# Mutating a nanobody against an actinomycete membrane protein

The target was an integral membrane protein from Actinomycetes, or possibly one domain of it: MPPEKKTLIPRPVTPRAHGLVDYALLGVWAGVPRLLGLPRRVRTVFQVMGLAQVGLNAVTDQPYALRRLVPFRVHGEIEKYSGPLYIVLPLVVGAWRDPRSRAFHLVFGAVLLTNFNLTNWWDSPTES

The starting binder was a nanobody: QVQLQESGGGLVQAGGSLRLSCAVSGSVSIIYIVDWYRQAPGKQRELVASLLITGSTGYADSVKGRFTITRDNAKNTVYLQMNSLKPEDTAVYYCHAYVQLRGRGTGFNEYWGQGTQVTVSS

The two are predicted to dock like this:
């Protein structure tokens, strides 16, 4: 019988599911700001962040990697710093001056925080 | 090749302390993660403590505040300081690491030590 994880918050997001969310973020970050007509500075910041996230995910040890250069738990350590950066950078370029940019940023911040905090970073990526 | 050699296990009375060592040897370029696992008789192996290349540490709830993982970079050795030991801590403790080999540019490999017995008597 496998032991239960001793955490107060359930961690249902597997390495597979986290990897899929990371890849989906480029499509949404690149496409939705353009469809919403967001300011150019704001669109560019989201597009760069999306490309960076896909790049990291593509070299992380998870089922959909192009190369397995970085252990999944180290990917999580990187997200501890990149997550706050992804929240702060749109603010620096004035995303909250525009109501549509603000709404988009709030939704994406929620997605990022949810994905990070619900991911089981202690699972093996090859067995999950 | 990389080898992990554990040491420091033994018999100790409840409330006592032990320090486990994991010496990493071989053609090592980068050590990404060093873990300590334990396996008690009849139970599954469980992650006890982790030290990542960033300096971040993680601990199982059952050992938080009692166990401390540290690294001596000069000796390429990782320690698990185990204080306030309980009979429930009795297990074989394994060192496990994610390592990039010297001359490799394509990722990492996983390595396990052979384990060291820790027995805590009441």
């Amino acid at each position: 019988m496998p032991p239960e994880k001793k955490t107060l918050i359930p961690r249902p997001v597997t390495p597979r599911a986290h990897g899929l969310v990371d890849y989906a973020l480029l499509g949404v970050w690149a496409g939705v700001p353009r469809l919403l007509g967001l300011p150019r500075r704001v669109r560019t910041v989201f597009q760069v962040m999306g490309l960076a996230q896909v790049g990291l995910n593509a070299v992380t040890d998870q089922p959909y990697a192009l190369r397995r250069l970085v252990p999944f738990r180290v990917h999580g350590e990187i997200e501890k710093y990149s997550g706050p950066l992804y929240i702060v950078l749109p603010l620096v370029v004035g995303a909250w001056r525009d109501p549509r940019s603000r709404a988009f940023h709030l939704v994406f911040g929620a997605v990022l925080l949810t994905n990070f905090n619900l991911t089981n970073w202690w699972d093996s990526p090859t067995e999950s | 090749q990389v080898q992990l050699q554990e040491s420091g296990g033994g018999l100790v009375q409840a409330g006592g302390s032990l320090r486990l060592s994991c010496a990493v040897s071989g053609s090592v370029s980068i050590i990404y993660i060093v873990d300590w696992y334990r396996q008690a008789p009849g139970k599954q192996r469980e992650l006890v403590a982790s030290l990542l290349i960033t300096g971040s540490t993680g601990y199982a709830d059952s050992v938080k505040g009692r166990f401390t993982i540290t690294r001596d970079n000069a000796k390429n050795t990782v320690y698990l300081q185990m204080n306030s030991l309980k009979p429930e801590d009795t297990a074989v403790y394994y060192c496990h690491a994610y390592v990039q080999l010297r001359g490799r540019g394509t990722g990492f490999n996983e390595y396990w030590g052979q384990g060291t017995q820790v027995t805590v008597s009441s």

Residues are numbered sequentially along each chain, not by an antibody scheme. Nothing was measured: all structures and effects on binding are a model's predictions.

The site centred on a target loop, Arg67 to Pro71, and the adjoining helix bearing Arg73, Val74 and Glu77. The nanobody's CDR3 lay against the loop, CDR1 covered the junction, and CDR2 met the helix. Binder Asp35 formed a salt bridge with target Arg73, and framework Leu47 rested on target Trp122. Each candidate was compared with its parent, the best design up to that point.

## Leu52 to Gly

Mutating Leu52 to Gly in CDR2 was predicted to be very harmful. Leucine had lain against target Arg73 and Glu77, and without it the binder could not be placed reliably. Glycine probably left a gap and loosened the loop.

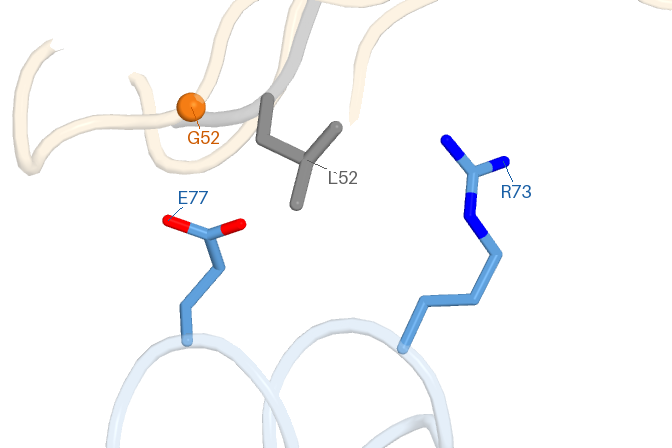
Leu52 to Gly, with the old side chain in gray, the new residue in orange, and target Arg73 and Glu77 in blue. Here and below, any dashes link polar atoms that lie close in one sampled model; the description keeps to bonds found in a majority of the models.

## Tyr32 to Thr and Ser50 to Asp

With Tyr32 to Thr and Ser50 to Asp, predicted affinity fell sharply. The tyrosine had covered target Pro71 and Val74, while the serine hydrogen-bonded to target Arg73. No dependable pose emerged, and either the lost ring or the added charge could have been responsible.

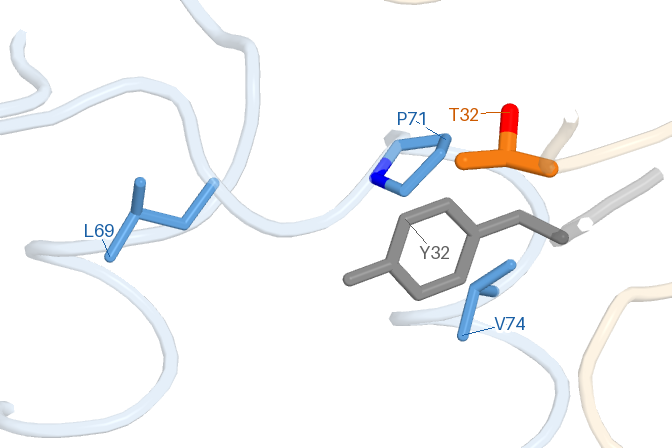
Tyr32 to Thr beside target Leu69, Pro71 and Val74.

## Ile33 to Ser and Gly58 to Ser

The candidate carrying Ile33 to Ser and Gly58 to Ser came out far behind in the prediction, its position on the target uncertain. Ile33 had packed against target Arg73 and Val74, whereas Gly58 only grazed target Trp122. Lost hydrophobic contact is a plausible cause, although neither mutation was tried alone.

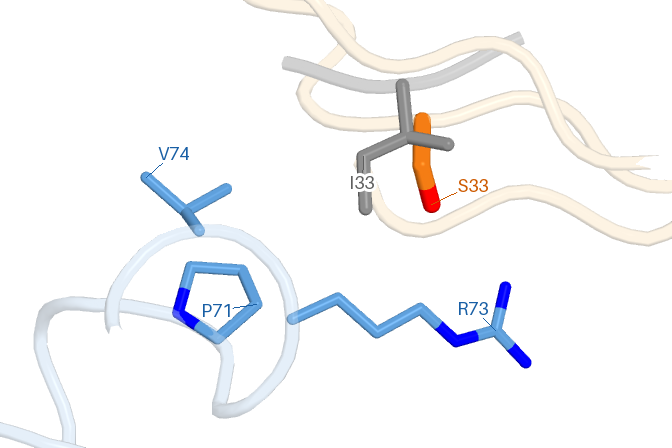
Ile33 to Ser beside target Pro71, Arg73 and Val74.

## Gly105 to Ile

Gly105 to Ile in CDR3 left predicted affinity about level. Neither residue held a lasting contact with the target. The pose shifted and binder Thr106 settled on target Leu69, but with no clear benefit, so the parent was kept.

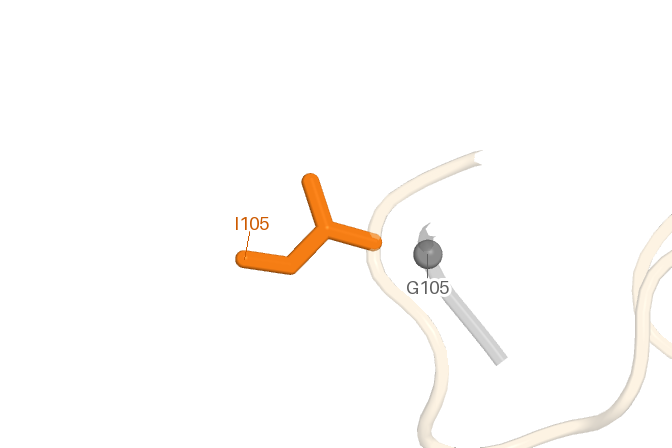
Gly105 to Ile, with no target residue near enough to draw.

## Ser56 to Asn and Phe108 to Tyr

The modelled interaction got weaker with Ser56 to Asn and Phe108 to Tyr. Ser56 had hydrogen-bonded to target Glu77, and Phe108 had nestled among target Asp61, Leu69, Val70 and Pro71. The new complex was too uncertain to show which contacts suffered.

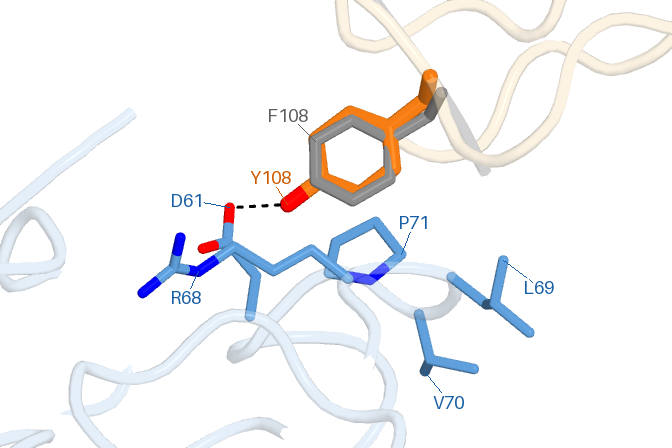
Phe108 to Tyr among target Asp61 and Arg68 to Pro71.

## Tyr98 to Asp and Thr106 to Ile

Together, Tyr98 to Asp and Thr106 to Ile were predicted to be harmless but no improvement, and were not kept. In a shifted pose, aspartate scarcely reached target Pro71, where tyrosine had packed, while isoleucine made fuller contact with target Leu69 than threonine had. The loss and gain may have cancelled.

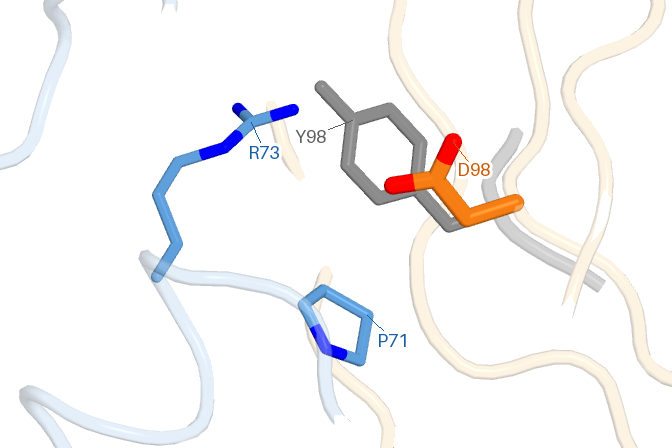
Tyr98 to Asp near target Pro71 and Arg73.

## Tyr32 to Trp

Tyr32 to Trp in CDR1 raised predicted affinity, and this candidate became the parent. Tryptophan kept the contacts with target Pro71 and Val74 and also reached Val70. The pose shifted, and binder Ser50 stopped packing against target Trp122. The larger ring probably covered the hydrophobic junction of loop and helix more fully.

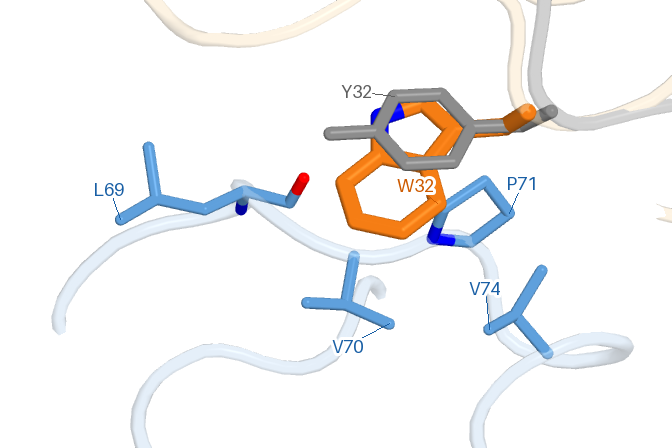
Tyr32 to Trp beside target Leu69, Val70, Pro71 and Val74.

## Ile53 to Phe and Gly107 to Ser

The predicted effect of Ile53 to Phe with Gly107 to Ser was positive, and both were carried forward. Phenylalanine reached target Val74, where isoleucine had made no stable contact. Serine, like glycine, merely brushed target Arg68 and Leu69. Elsewhere, binder Phe108 gained target Arg68 and binder Trp32 lost target Val70. The added packing on the helix may explain the gain, but the two mutations were not separated.

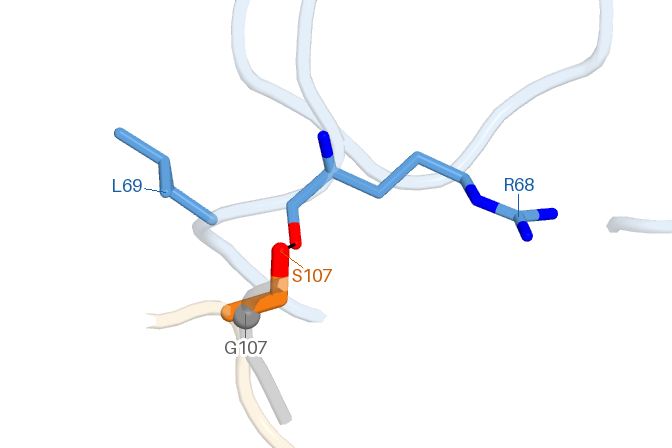
Gly107 to Ser near target Arg68 and Leu69.

## Phe53 to Lys and Gly105 to Asp

Phe53 to Lys and Gly105 to Asp made the modelled interaction much weaker. Lysine gave up the contact with target Val74, and aspartate lost glycine's faint contact with target Arg67 and Leu69. Neither charge found a steady partner on the target, so there was apparently nothing to offset the lost packing.

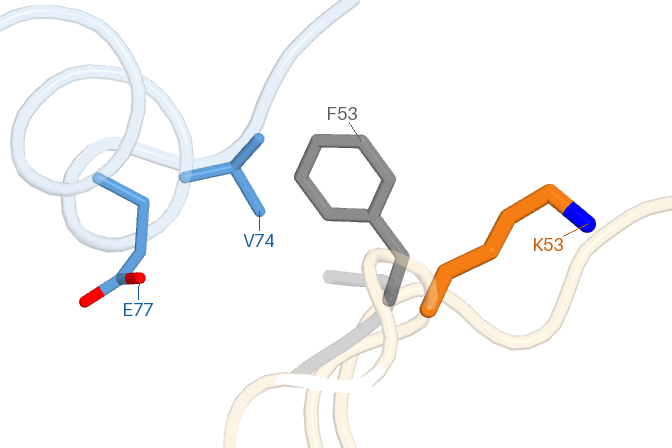
Phe53 to Lys near target Val74 and Glu77.

## Gly105 to Leu

Gly105 to Leu came out behind in the prediction. Where glycine had only skimmed the target loop, leucine packed against target Leu69 and made a backbone hydrogen bond to target Arg67. Binder Trp32 also gained a hydrogen bond to the backbone of target Leu69. These added contacts do not explain the decline.

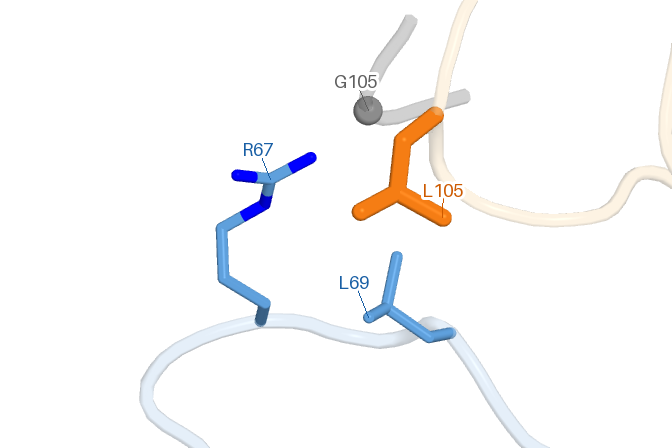
Gly105 to Leu beside target Arg67 and Leu69.

## Thr54 to Tyr and Phe108 to Tyr

Combining Thr54 to Tyr with Phe108 to Tyr was predicted to be helpful, and both entered the parent. Threonine had touched and hydrogen-bonded to target Glu77. Tyr54 spread across target Val74, Glu77 and Ile78, and the binder backbone at positions 53 to 55 now hydrogen-bonded to that glutamate. Binder Leu52 also regained contact with target Arg73.

In CDR3, Tyr108 added a hydrogen bond to target Asp61 and stayed against target Leu69 and Pro71, but lost Arg68 and Val70. Either tyrosine could have supplied the benefit. Phe108 to Tyr had earlier been part of a losing pair, which shows why a pair's outcome cannot be assigned to one member.

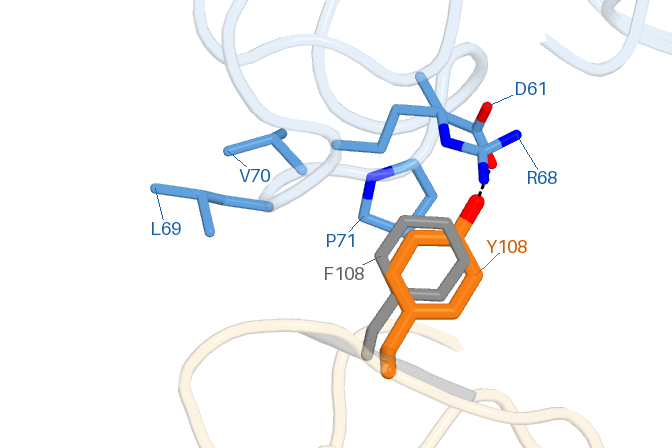
Phe108 to Tyr with target Asp61 and Arg68 to Pro71.

## Tyr98 to His and Gly105 to Leu

Predicted affinity hardly moved with Tyr98 to His and Gly105 to Leu, and the parent stayed. Histidine preserved the ring contact with target Pro71, and Leu105 made a backbone hydrogen bond to target Arg67 that glycine had lacked. Binder Ser107 and Tyr108 gained contacts with target Arg68, but Tyr108 left target Leu69, perhaps making an even trade.

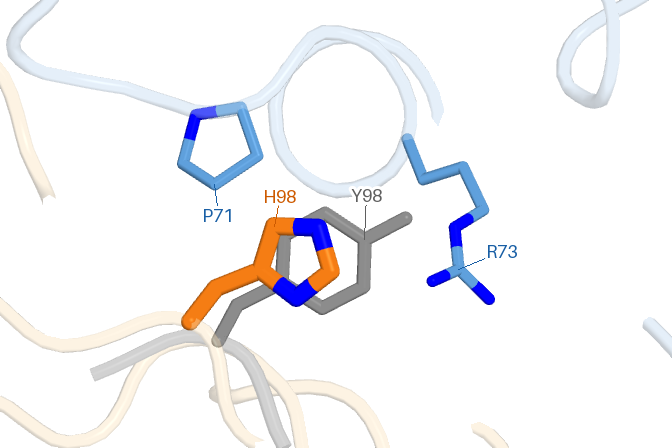
Tyr98 to His near target Pro71 and Arg73.

## Phe53 to Leu and Gly58 to Gln

Phe53 to Leu with Gly58 to Gln had a strongly negative predicted effect. Position 53 kept its backbone hydrogen bond to target Glu77. Glutamine lay against target Trp122, whereas glycine had just grazed target Met1. Binder Leu52 gained target Val74 as binder Tyr54 lost it, and framework Leu47 lost target Pro2. Bulk at position 58 may have displaced its neighbours, though these modest changes hardly account for so large a drop.

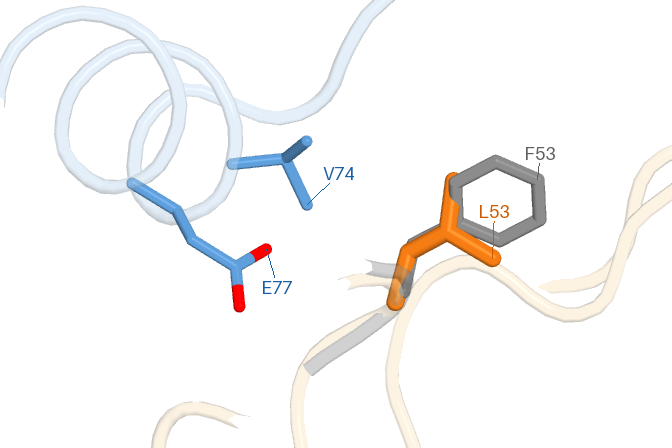
Phe53 to Leu near target Val74 and Glu77.

## Trp32 to Leu and Leu52 to His

After Trp32 to Leu and Leu52 to His, predicted affinity fell steeply, and no reliable pose remained. Tryptophan had covered target Val70, Pro71 and Val74 and hydrogen-bonded to the backbone of target Leu69, a bond that leucine's side chain cannot make. Histidine put a polar ring where Leu52 had lain against target Arg73 and Glu77. Either change could have disrupted the fit.

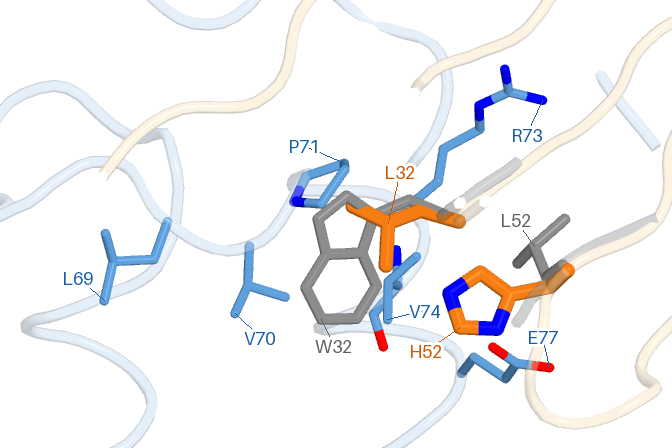
Trp32 to Leu and Leu52 to His laid onto the parent's pose, with target Leu69 to Pro71, Arg73, Val74 and Glu77.

## Phe53 to Tyr and Ser56 to Lys

The candidate with Phe53 to Tyr and Ser56 to Lys finished far behind in the prediction. Tyr53 touched target Val74, where Phe53 had offered a backbone bond to target Glu77. Ser56 had held that glutamate through both side chain and backbone. Lysine formed a salt bridge to it instead, but also came close to target Lys80. Binder Tyr54 gained a hydrogen bond to the glutamate, yet it and binder Ile33 and Leu52 each lost some packing. Charge repulsion and a looser fit may have outweighed the salt bridge.

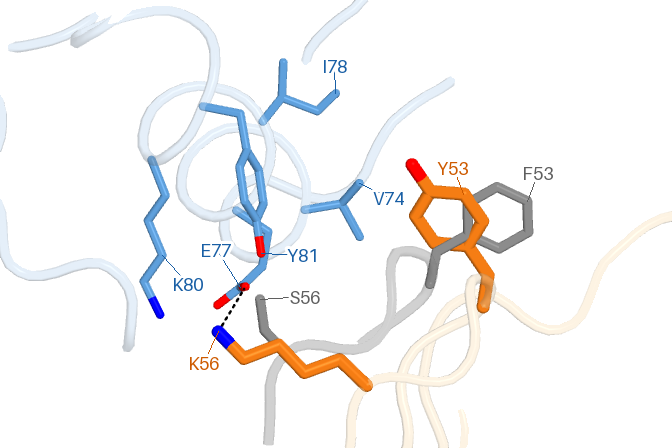
Ser56 to Lys and Phe53 to Tyr beside target Val74, Glu77, Ile78, Lys80 and Tyr81.

## The final design and what the target favors

The best design carried Tyr32 to Trp, Ile53 to Phe, Thr54 to Tyr, Gly107 to Ser and Phe108 to Tyr. It came out far ahead of the start in the prediction, and its interface was modelled with moderate confidence.

Its sequence was: QVQLQESGGGLVQAGGSLRLSCAVSGSVSIIWIVDWYRQAPGKQRELVASLLFYGSTGYADSVKGRFTITRDNAKNTVYLQMNSLKPEDTAVYYCHAYVQLRGRGTSYNEYWGQGTQVTVSS

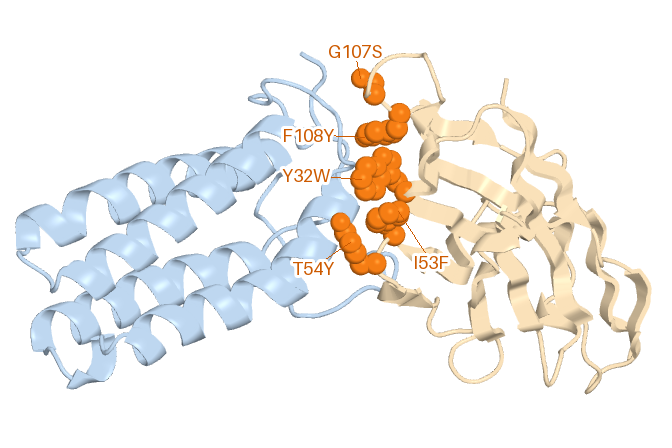
The final complex, with the target in pale blue, the binder in pale orange, and side chains that differ from the start as orange spheres.

The predictions favor a large aromatic residue at binder position 32, over target Val70, Pro71 and Val74. Tryptophan there was the only mutation predicted to help when tried alone. Beside it they favor hydrophobic Leu52 and probably Ile33 against the helix, with binder Asp35 (never varied) and Ser50 as polar partners for target Arg73.

On the less direct evidence of paired mutations, they favor aromatic residues at binder positions 53 and 54, a small serine at 56 that joins the CDR2 backbone in holding target Glu77, and a tyrosine at 108 reaching target Asp61. Binder positions 98 and 106 appeared more tolerant, while enlarging Gly105 brought no predicted gain. The changes to avoid are shrinking binder residues 32, 33 or 52 and, more tentatively, adding charge at 53 or 105, bulk at 58, or a positive side chain at 56 near target Lys80.